Designing a minibinder against an ACT domain-containing protein

The target is an ACT domain-containing protein from Nitrososphaerota; the sequence used here may be one domain of it.

Target sequence: MYRDWSVSRAVRYLIGLEKGYKSALDGGYANLSALAKLLKPTLDALLGQDVKHSTIVTALKRVRGRFYGRRLATAQVIARSKLEAKTGLAKVILKRNRTSLRIARDLAIRVRGFFQLLDGITSITLICSQERLAEVRSEFPRPLIIGESESITALIIVSPSIIEKTHGVVSHILEWLANREINVEEVISCYKDTIILVATEDGGKAFDAINELITDCRRVVSRA

Starting binder, a 64-residue minibinder: MRKMTPEERRELAERLLRATEEAAQEIYEEMRENGESGEDLEANQAILREIAEEHEAFIRRFFS

Here is the predicted structure of the unmutated complex.
């Protein structure tokens, strides 16, 4: 039967597709009886049977428990993360071709200090210290240069390696910054490293916000 | 189970949308009967309204 799904599977499916249920359950919304009433007509149609209200409530309790476990796992990663800021950075954006890629790779080997090479599909982004900007820019034919920015601060977050197997850590950090109206210019996620670039005028606010997040996550973990 | 015709899917969607609205109204009534009032009631209703609206959007998409 196409409706050989369990009630638990069907509830997880519907909740996974709908932001509102996920947000409510992740936030600990207590009235699972109301949510079950809301879902029941759709669950009955999907499964082709008359699903007991109590069965739906039980399934929702399991989903809420999974969301709590996921939140705790995310908090554990962030709580154990280390934050550093580097100011005085600059960005150069280049058209991507064989020439620009070769030059960018050679620079990544030669340039000392902070240097990031982002090899995209249509463009390359280089991030370096601001005092190296003129040197780096001069290596590229002008027609390959799309743009540049100065006065950039990097928020460097080094997390436990479990971050690779933990859902939603980077997205949670970015949401935290967005709620504080901090514009993020670049995000670099590589293994245990999450590097977030902001304009230096926002650097102090971003640093304080991420530090607050780490502190909040430490409180969440200490209560578990 | 056979595929539903477009008309059958539309009729099912309309039925589910009505049932969702009816359930939402019953929940609103239960909130008031349980003595919820003021800012707490408004907050709980706002949460329920958002959930119901997203569920209705899902119904329209999934069954249309």
């Amino acid at each position: 039967m196409y409706r050989d799904w369990s009630v638990s599977r069907a509830v997880r499916y519907l909740i996974g597709l709908e932001k509102g249920y996920k947000s409510a359950l992740d936030g600990g919304y207590a009235n699972l009886s109301a949510l079950a009433k809301l879902l029941k007509p759709t669950l009955d149609a999907l499964l082709g049977q008359d699903v007991k209200h109590s069965t739906i409530v039980t399934a929702l309790k399991r989903v809420r428990g999974r969301f709590y476990g996921r939140r705790l796992a995310t908090a554990q990663v962030i709580a154990r993360s280390k934050l550093e800021a580097k100011t005085g950075l600059a960005k150069v954006i280049l058209k991507r071709n064989r020439t620009s890629l070769r030059i960018a790779r050679d620079l990544a080997i030669r340039v000392r200090g902070f240097f990031q090479l982002l090899d995209g599909i249509t463009s390359i982004t280089l991030i370096c210290s601001q005092e190296r900007l003129a040197e780096v820019r001069s290596e590229f034919p002008r027609p390959l240069i799309i743009g540049e920015s100065e006065s950039i601060t990097a928020l460097i977050i080094v997390s436990p390696s479990i971050i690779e197997k933990t859902h939603g850590v980077v997205s949670h950090i970015l949401e935290w910054l967005a709620n504080r109206e901090i514009n993020v210019e670049e995000v670099i996620s590589c293994y245990k490293d999450t590097i977030i670039l902001v304009a230096t005028e926002d650097g102090g606010k971003a640093f304080d916000a991420i530090n607050e997040l780490i502190t909040d996550c430490r409180r969440v973990v200490s209560r578990a | 189970m056979r595929k539903m015709t477009p008309e059958e899917r539309r009729e099912l969607a309309e039925r589910l949308l009505r049932a969702t609205e009816e359930a939402a109204q019953e929940i609103y009534e239960e909130m008031r009967e349980n003595g919820e009032s003021g800012e707490d009631l408004e907050a709980n209703q706002a949460i329920l309204r958002e959930i119901a609206e997203e569920h209705e959007a899902f119904i329209r998409r999934f069954f249309s």

All structures and binding outcomes described here are computed predictions; none has been measured.

Step 1 makes the edit A to Q at position 23 of the binder. A23 sits in helix 1, where its small side chain rests against the target's L38. The edit is predicted to be strongly damaging, and the parent sequence stays as it was. The model no longer settles on a trustworthy placement for the binder, so Q23 has no contacts that can be read. A likely reason is that glutamine is both larger and more polar than alanine, a poor match for a leucine surface.

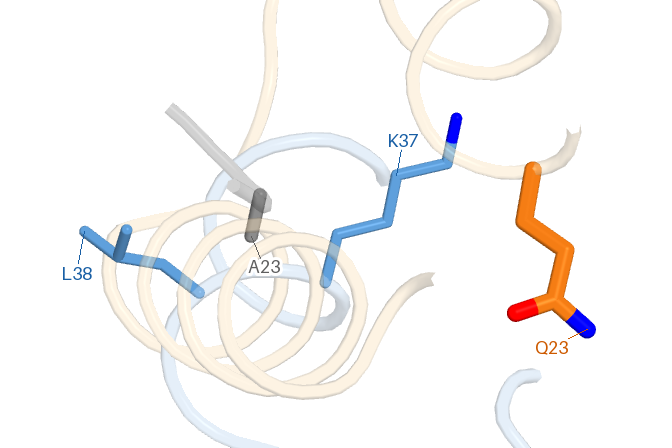
Close-up of A23Q laid onto the parent's pose, with the old side chain in gray, the new one in orange and the target's K37 and L38 in blue. Only one of the repeated predictions is pictured each time, with dashes for its possible hydrogen bonds; only those that persist from model to model count as bonds in the text.

Step 2 moves one stretch up the same helix, with L to F at position 16. In the parent sequence, L16 lies against the target's P41 and A45. Predicted binding falls a long way, so this edit is strongly damaging and is not kept. Again the model gives no dependable placement and no new contacts to describe. The extra size of the phenylalanine ring may be more than this spot can hold.

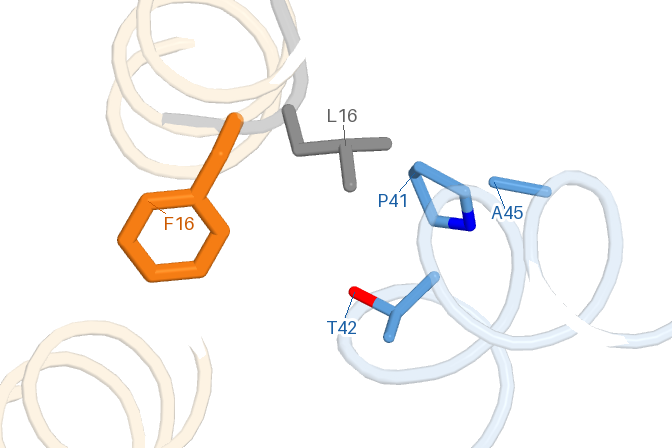
Close-up of L16F laid onto the parent's pose, with the target's P41, T42 and A45 drawn.

Step 3 tests L to R at position 12, near the start of helix 1. L12 makes a nonpolar contact with the target's A45. The edit is predicted to be strongly damaging, and the parent sequence is unchanged. R12 has no reliably placed contacts. The probable cause is the swap of a greasy side chain for a charged one beside a nonpolar residue.

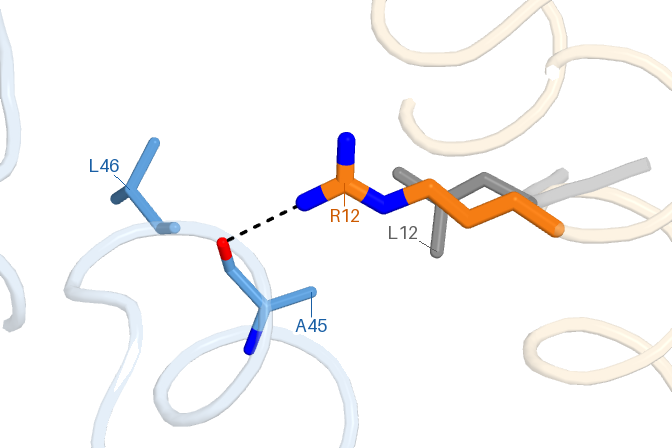
Close-up of L12R, with the target's A45 and L46 drawn.

Step 4 turns to helix 2, with L to M at position 48. L48 only grazes the target's L38. The edit is predicted to be advantageous by a plain margin, and M48 is carried forward into the parent sequence. The new side chain rests against the target's Y29 and A34, while the binder's I51 gives up its contact with the target's G20. Methionine is longer and more flexible than leucine, which may be how it finds more nonpolar surface here.

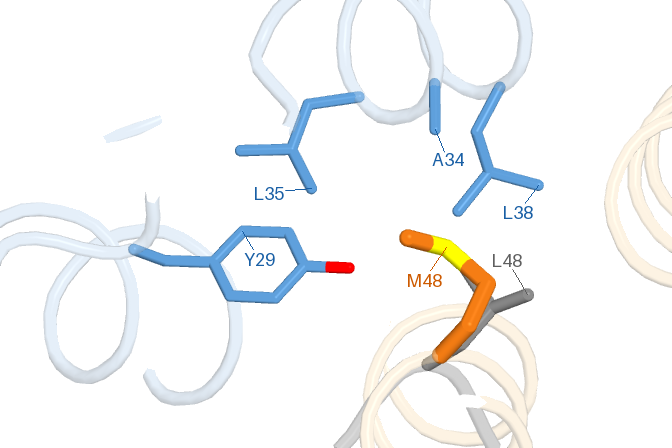
Close-up of L48M, with the target's Y29, A34, L35 and L38 drawn.

Step 5 makes the edit F to V at position 62, near the end of helix 2. F62 is well engaged, touching the target's Y2, Y13 and L46. Valine here is predicted to be damaging, though not among the most severe losses, and F62 stays. V62 keeps no lasting contact with the target. Its neighbors compensate in part: F58 reaches the target's Y13 and F63 reaches L46, but I27 in helix 1 loses K37. Valine is probably too short to cover what the aromatic ring covered.

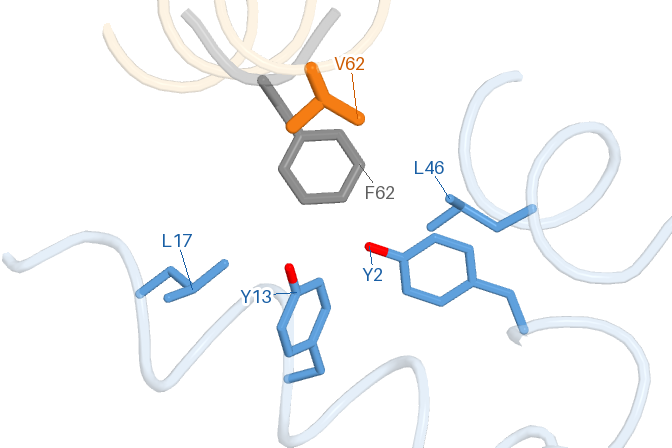
Close-up of F62V, with the target's Y2, Y13, L17 and L46 drawn.

Step 6 comes back to position 16 with a different replacement, L to M. In the current parent sequence, L16 touches the target's P41, T42 and A45. This edit too is predicted to be strongly damaging, and it is dropped. The model offers no reliable placement, so the contacts cannot explain the loss. Methionine is as nonpolar as leucine, which suggests that the shape of the side chain matters here as well as its greasiness.

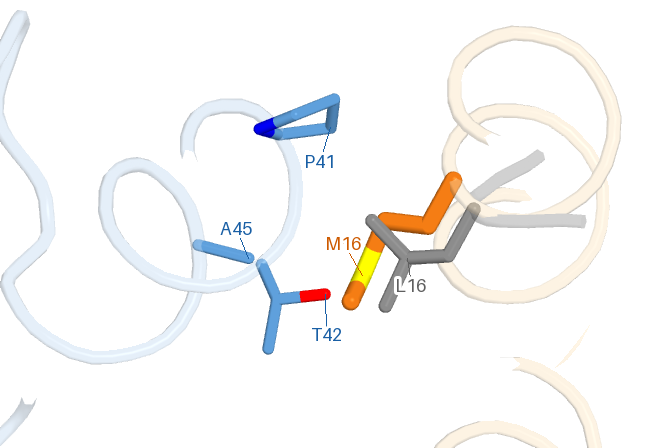
Close-up of L16M, with the target's P41, T42 and A45 drawn.

Step 7 edits I to H at position 59 in helix 2. I59 has little to do with the target directly, just a light touch on T42. Even so, histidine is predicted to be strongly damaging, and I59 is retained. With no dependable placement for the variant, there are no new contacts to compare. So slight a contact does not account for so large a loss; the swap of a nonpolar side chain for a polar one may be felt within the binder itself.

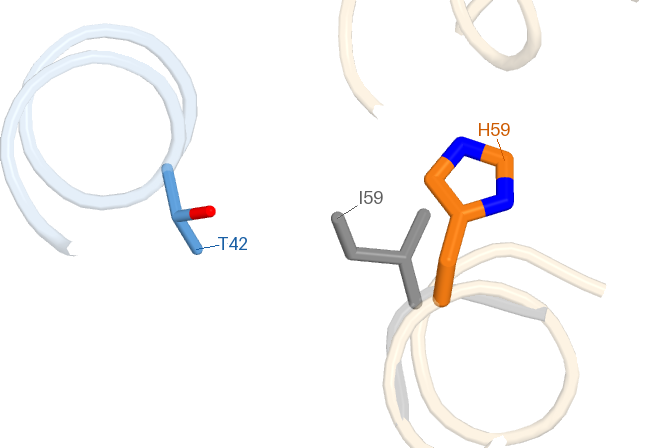
Close-up of I59H, with the target's T42 drawn.

Step 8 makes the edit I to Q at position 47, at the front of helix 2. I47 lies against the target's Y29. The change is predicted to be tolerated, with binding about the same, and the parent sequence keeps I47. Q47 has only faint contact with the target's S23, A24 and N31. Elsewhere I51 loses L38 and F62 loses Y13. The target offers some polar groups near this position, which may be why a polar side chain costs so little.

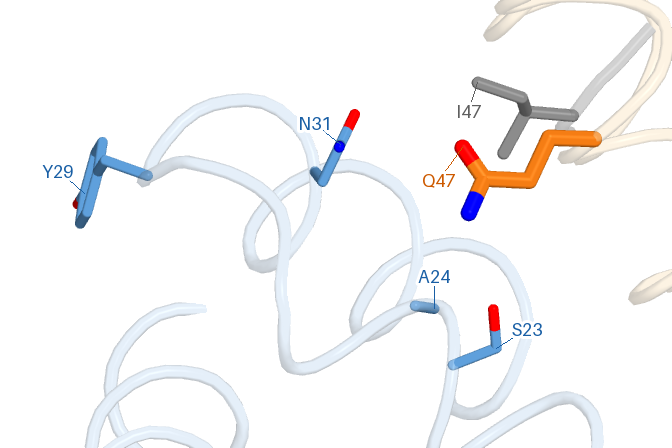
Close-up of I47Q, with the target's S23, A24, Y29 and N31 drawn.

Step 9 shortens a side chain in the middle of helix 2, I to A at position 51. I51 is in broad nonpolar contact with the target's Y21, A24, L35 and L38. The edit is predicted to be advantageous, again by a plain margin, and A51 joins M48 in the parent sequence. The side-chain contacts are gone, but the backbone at A51 now hydrogen-bonds with the backbone of the target's G20. Nearby, I47 leaves Y29 for S23 and A24, M48 adds L35, and F58 loses L17. The smaller side chain may let the helix come closer to the target at this point.

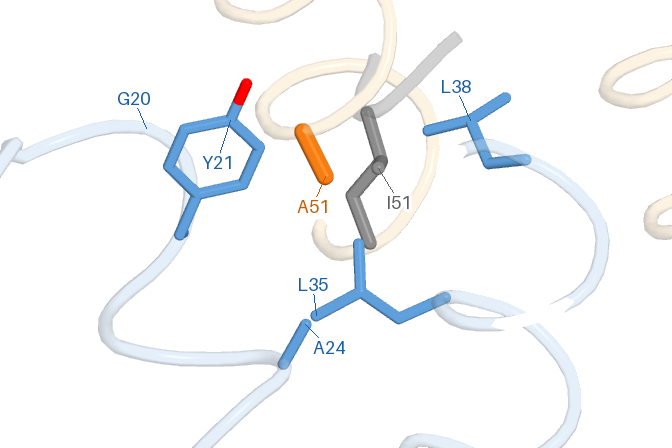
Close-up of I51A, with the target's G20, Y21, A24, L35 and L38 drawn.

Step 10 repeats F to V at position 62, now with A51 in place. F62 still touches the target's Y2, Y13 and L46. This time the edit is predicted to be neutral, and the parent sequence keeps F62. V62 retains a faint contact with Y13, and F63 picks up L46. That replacement contact may offset some of the lost ring surface, though F63 gained it in step 5 as well, so the contacts do not fully explain the milder result.

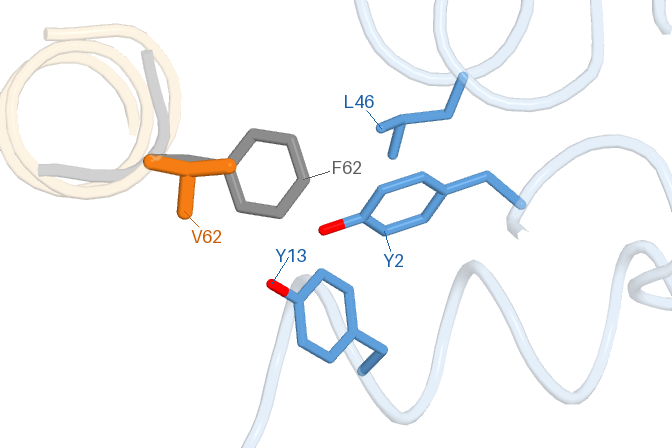
Close-up of F62V in the updated parent sequence, with the target's Y2, Y13 and L46 drawn.

Step 11 likewise repeats L to M at position 16 in the new parent sequence, where L16 touches the target's P41, T42 and A45. The prediction is once more strongly damaging, and L16 stays. Here the model does show contacts: M16 keeps T42 and A45 but loses P41, while A51 gains a contact with Y21. Losing P41 may contribute, but it looks small beside the size of the drop.

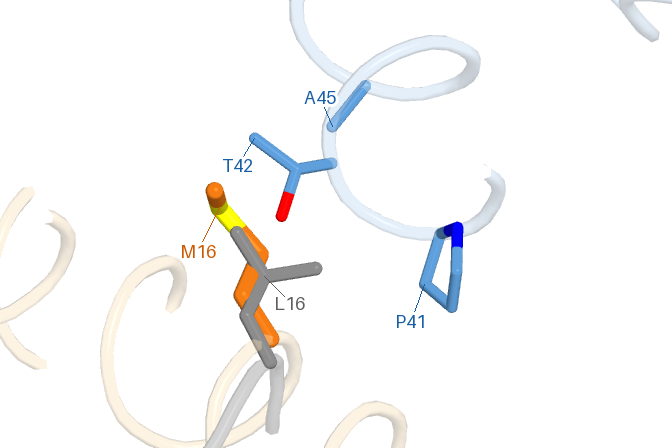
Close-up of L16M in the updated parent sequence, with the target's P41, T42 and A45 drawn.

Step 12 edits I to A at position 59, where the isoleucine still makes only a light touch on the target's T42. Alanine is predicted to be strongly damaging and is not carried forward. A59 has the same light touch, so the direct contact explains nothing. The changes are in helix 1: L16 loses T42 and A45, T20 loses L38, L12 and R15 move onto P41, and the binder's R2 comes near the target's R3, a pairing of like charges. The nonpolar bulk of I59 may help hold the binder's own helices in position.

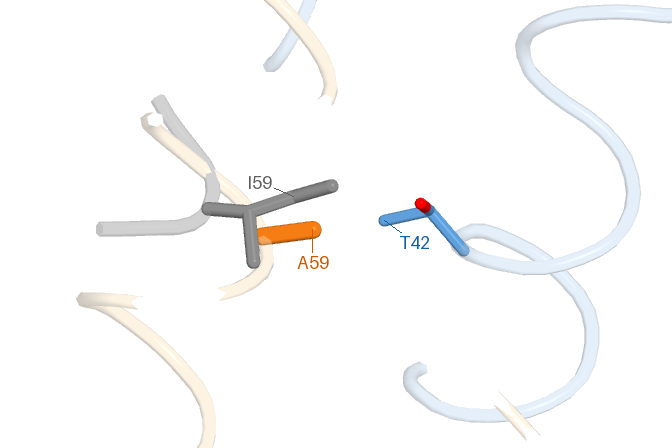
Close-up of I59A, with the target's T42 drawn.

Step 13 makes the edit H to P at position 55 in helix 2. H55 is one of the busiest residues in the interface: it touches the target's L14, Y21, L39 and T42, hydrogen-bonds to Y21 and T42, and makes a further hydrogen bond to Y21 through its own backbone. Proline is predicted to be strongly damaging, and H55 remains. The variant has no reliable placement. Proline cannot make histidine's side-chain hydrogen bonds and tends to disrupt a helix, so either effect could be responsible.

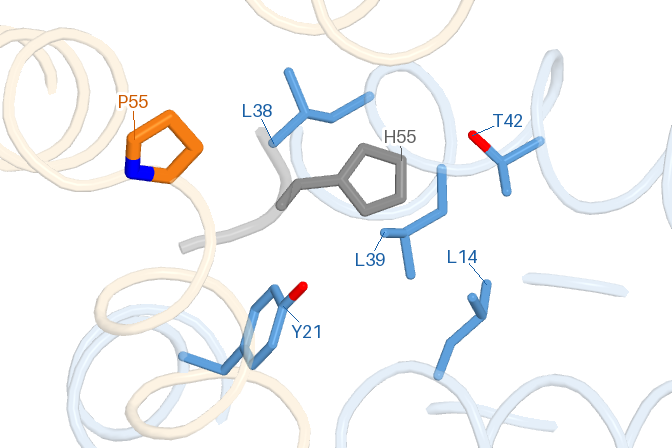
Close-up of H55P laid onto the parent's pose, with the target's L14, Y21, L38, L39 and T42 drawn.

Step 14 edits E to A at position 29 in helix 1. E29 has no lasting contact with the target. The edit is predicted to be advantageous by a plain margin, and A29 is carried forward with M48 and A51. A29 does not touch the target either. The binder's E26 gains a contact with the target's K37, while H55 loses a hydrogen bond to Y21. These shifts do not clearly explain the gain, and the benefit may come from within the binder.

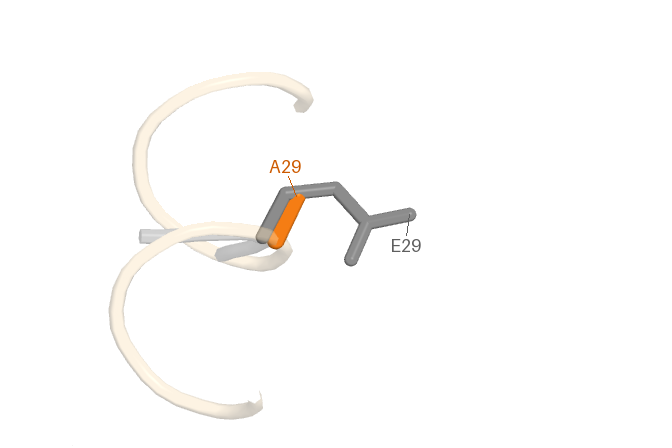
Close-up of E29A, where no target residue is near enough to be drawn.

Step 15 tests E to M at position 54 in helix 2. E54 lies against the target's E18, G20 and Y21, and its negative charge is close to that of E18. Methionine is predicted to be strongly damaging, and E54 stays. No dependable placement emerges. Removing a charge that sits near a like charge might be expected to help, so the contacts do not explain the loss; the glutamate's polarity may be what is missed.

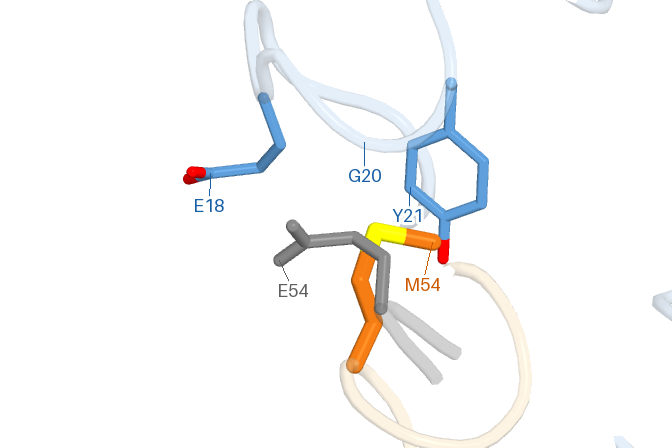
Close-up of E54M laid onto the parent's pose, with the target's E18, G20 and Y21 drawn.

Step 16 reverses an earlier edit, A to I at position 51. A51 contributes the backbone hydrogen bond with the target's G20. The return to isoleucine is predicted to be strongly damaging, and A51 is kept. I51 regains Y21, A24 and L38, but the bond with G20 disappears. E26 loses K37, and I47 swaps S23 and A24 for Y29. As in step 9, the bulkier side chain probably keeps the backbone from its closest approach.

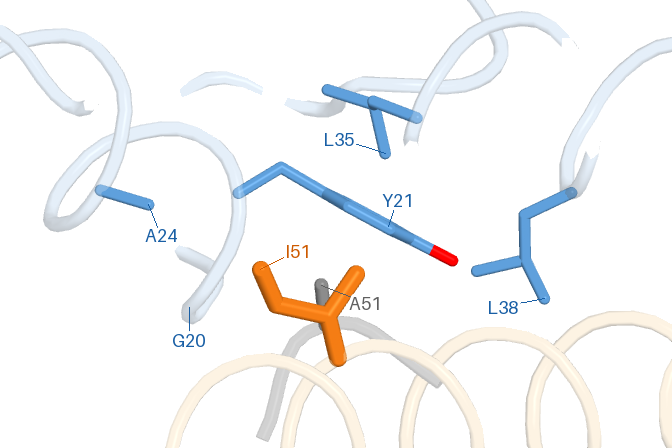
Close-up of A51I, with the target's G20, Y21, A24, L35 and L38 drawn.

Step 17 gives position 54 a smaller replacement, E to A. The glutamate's surroundings are unchanged: the target's E18, G20 and Y21. Alanine is also predicted to be strongly damaging, and the parent sequence stands. The model again finds no trustworthy placement. Alanine and methionine differ in size but both lack a polar, charged end, which fits the idea that this feature of E54 matters.

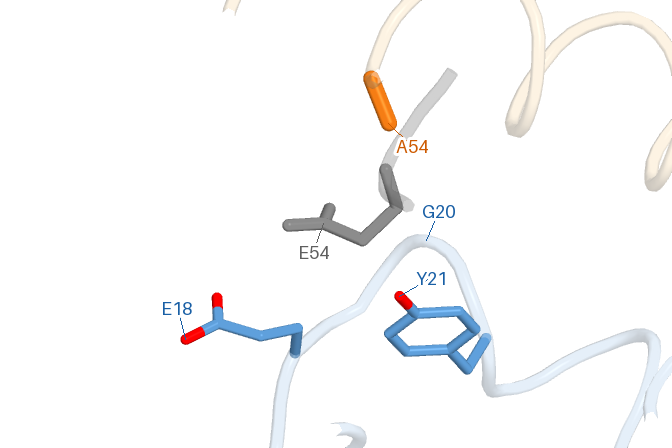
Close-up of E54A laid onto the parent's pose, with the target's E18, G20 and Y21 drawn.

Step 18 makes the edit M to F at position 31, near the end of helix 1. M31 has no lasting contact with the target. Phenylalanine is predicted to be damaging to a moderate degree, and M31 is retained. F31 brushes the target's A30, N31 and A34, and F58 gains L17, but H55 loses L14 and its backbone hydrogen bond to Y21. The bulky ring may disturb better contacts elsewhere for little in return.

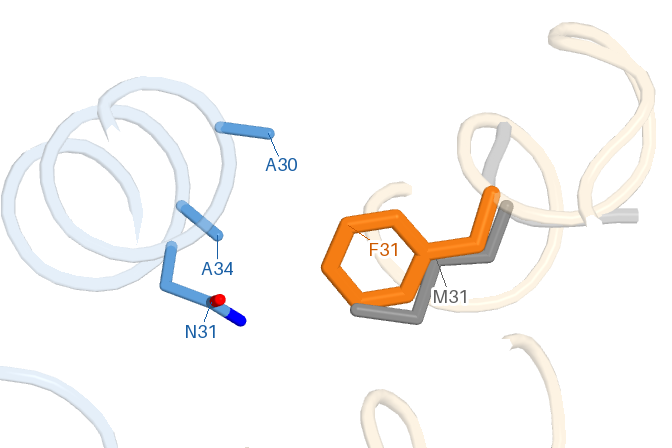
Close-up of M31F, with the target's A30, N31 and A34 drawn.

The overall best design is therefore the parent sequence from step 14, carrying L48M, I51A and E29A. It is predicted to bind far better than the starting binder.

Final binder: MRKMTPEERRELAERLLRATEEAAQEIYAEMRENGESGEDLEANQAIMREAAEEHEAFIRRFFS

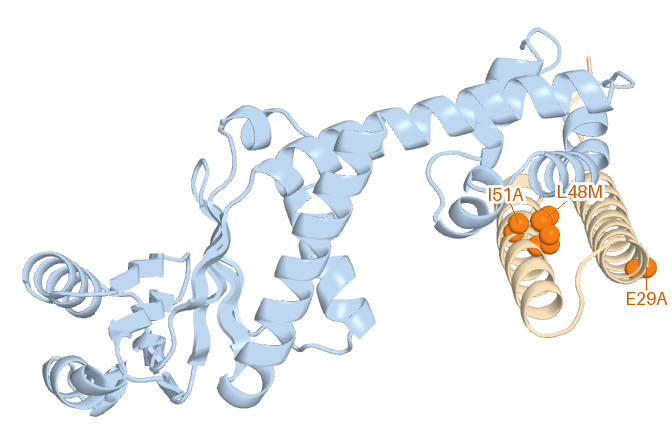
The whole final complex, with the target in pale blue, the binder in pale orange and the side chains that differ from the start as orange spheres.

The predictions favor a two-helix binder that sets a mostly nonpolar face against the target's L38, P41 and A45. On helix 1, they favor leucine at 16 over both phenylalanine and methionine, a small alanine at 23, and a nonpolar residue rather than arginine at 12. E26 and E30 both form salt bridges with the target's K37 in the final model, so negative charge suits that edge, although neither position was varied.

On helix 2, the predictions favor a flexible methionine at 48 and a small residue at 51, where the backbone can meet the target's G20. They also favor keeping H55, with its hydrogen bonds, and the glutamate at 54. Position 62 is more forgiving: an aromatic ring covers the target's Y2, Y13 and L46, yet valine ranges from damaging to neutral depending on the rest of the sequence. Position 47 accepts glutamine at little predicted cost.

Some positions matter without much direct contact. I59 appears to need its nonpolar bulk, and alanine at 29 helps for reasons the contacts leave open. What the predictions advise against is polar or charged replacements on the nonpolar face of helix 1, extra bulk at 23 or 51, proline at 55, and the assumption that more contact is always better: I51A gives up side-chain contacts and gains, while M31F adds them and loses.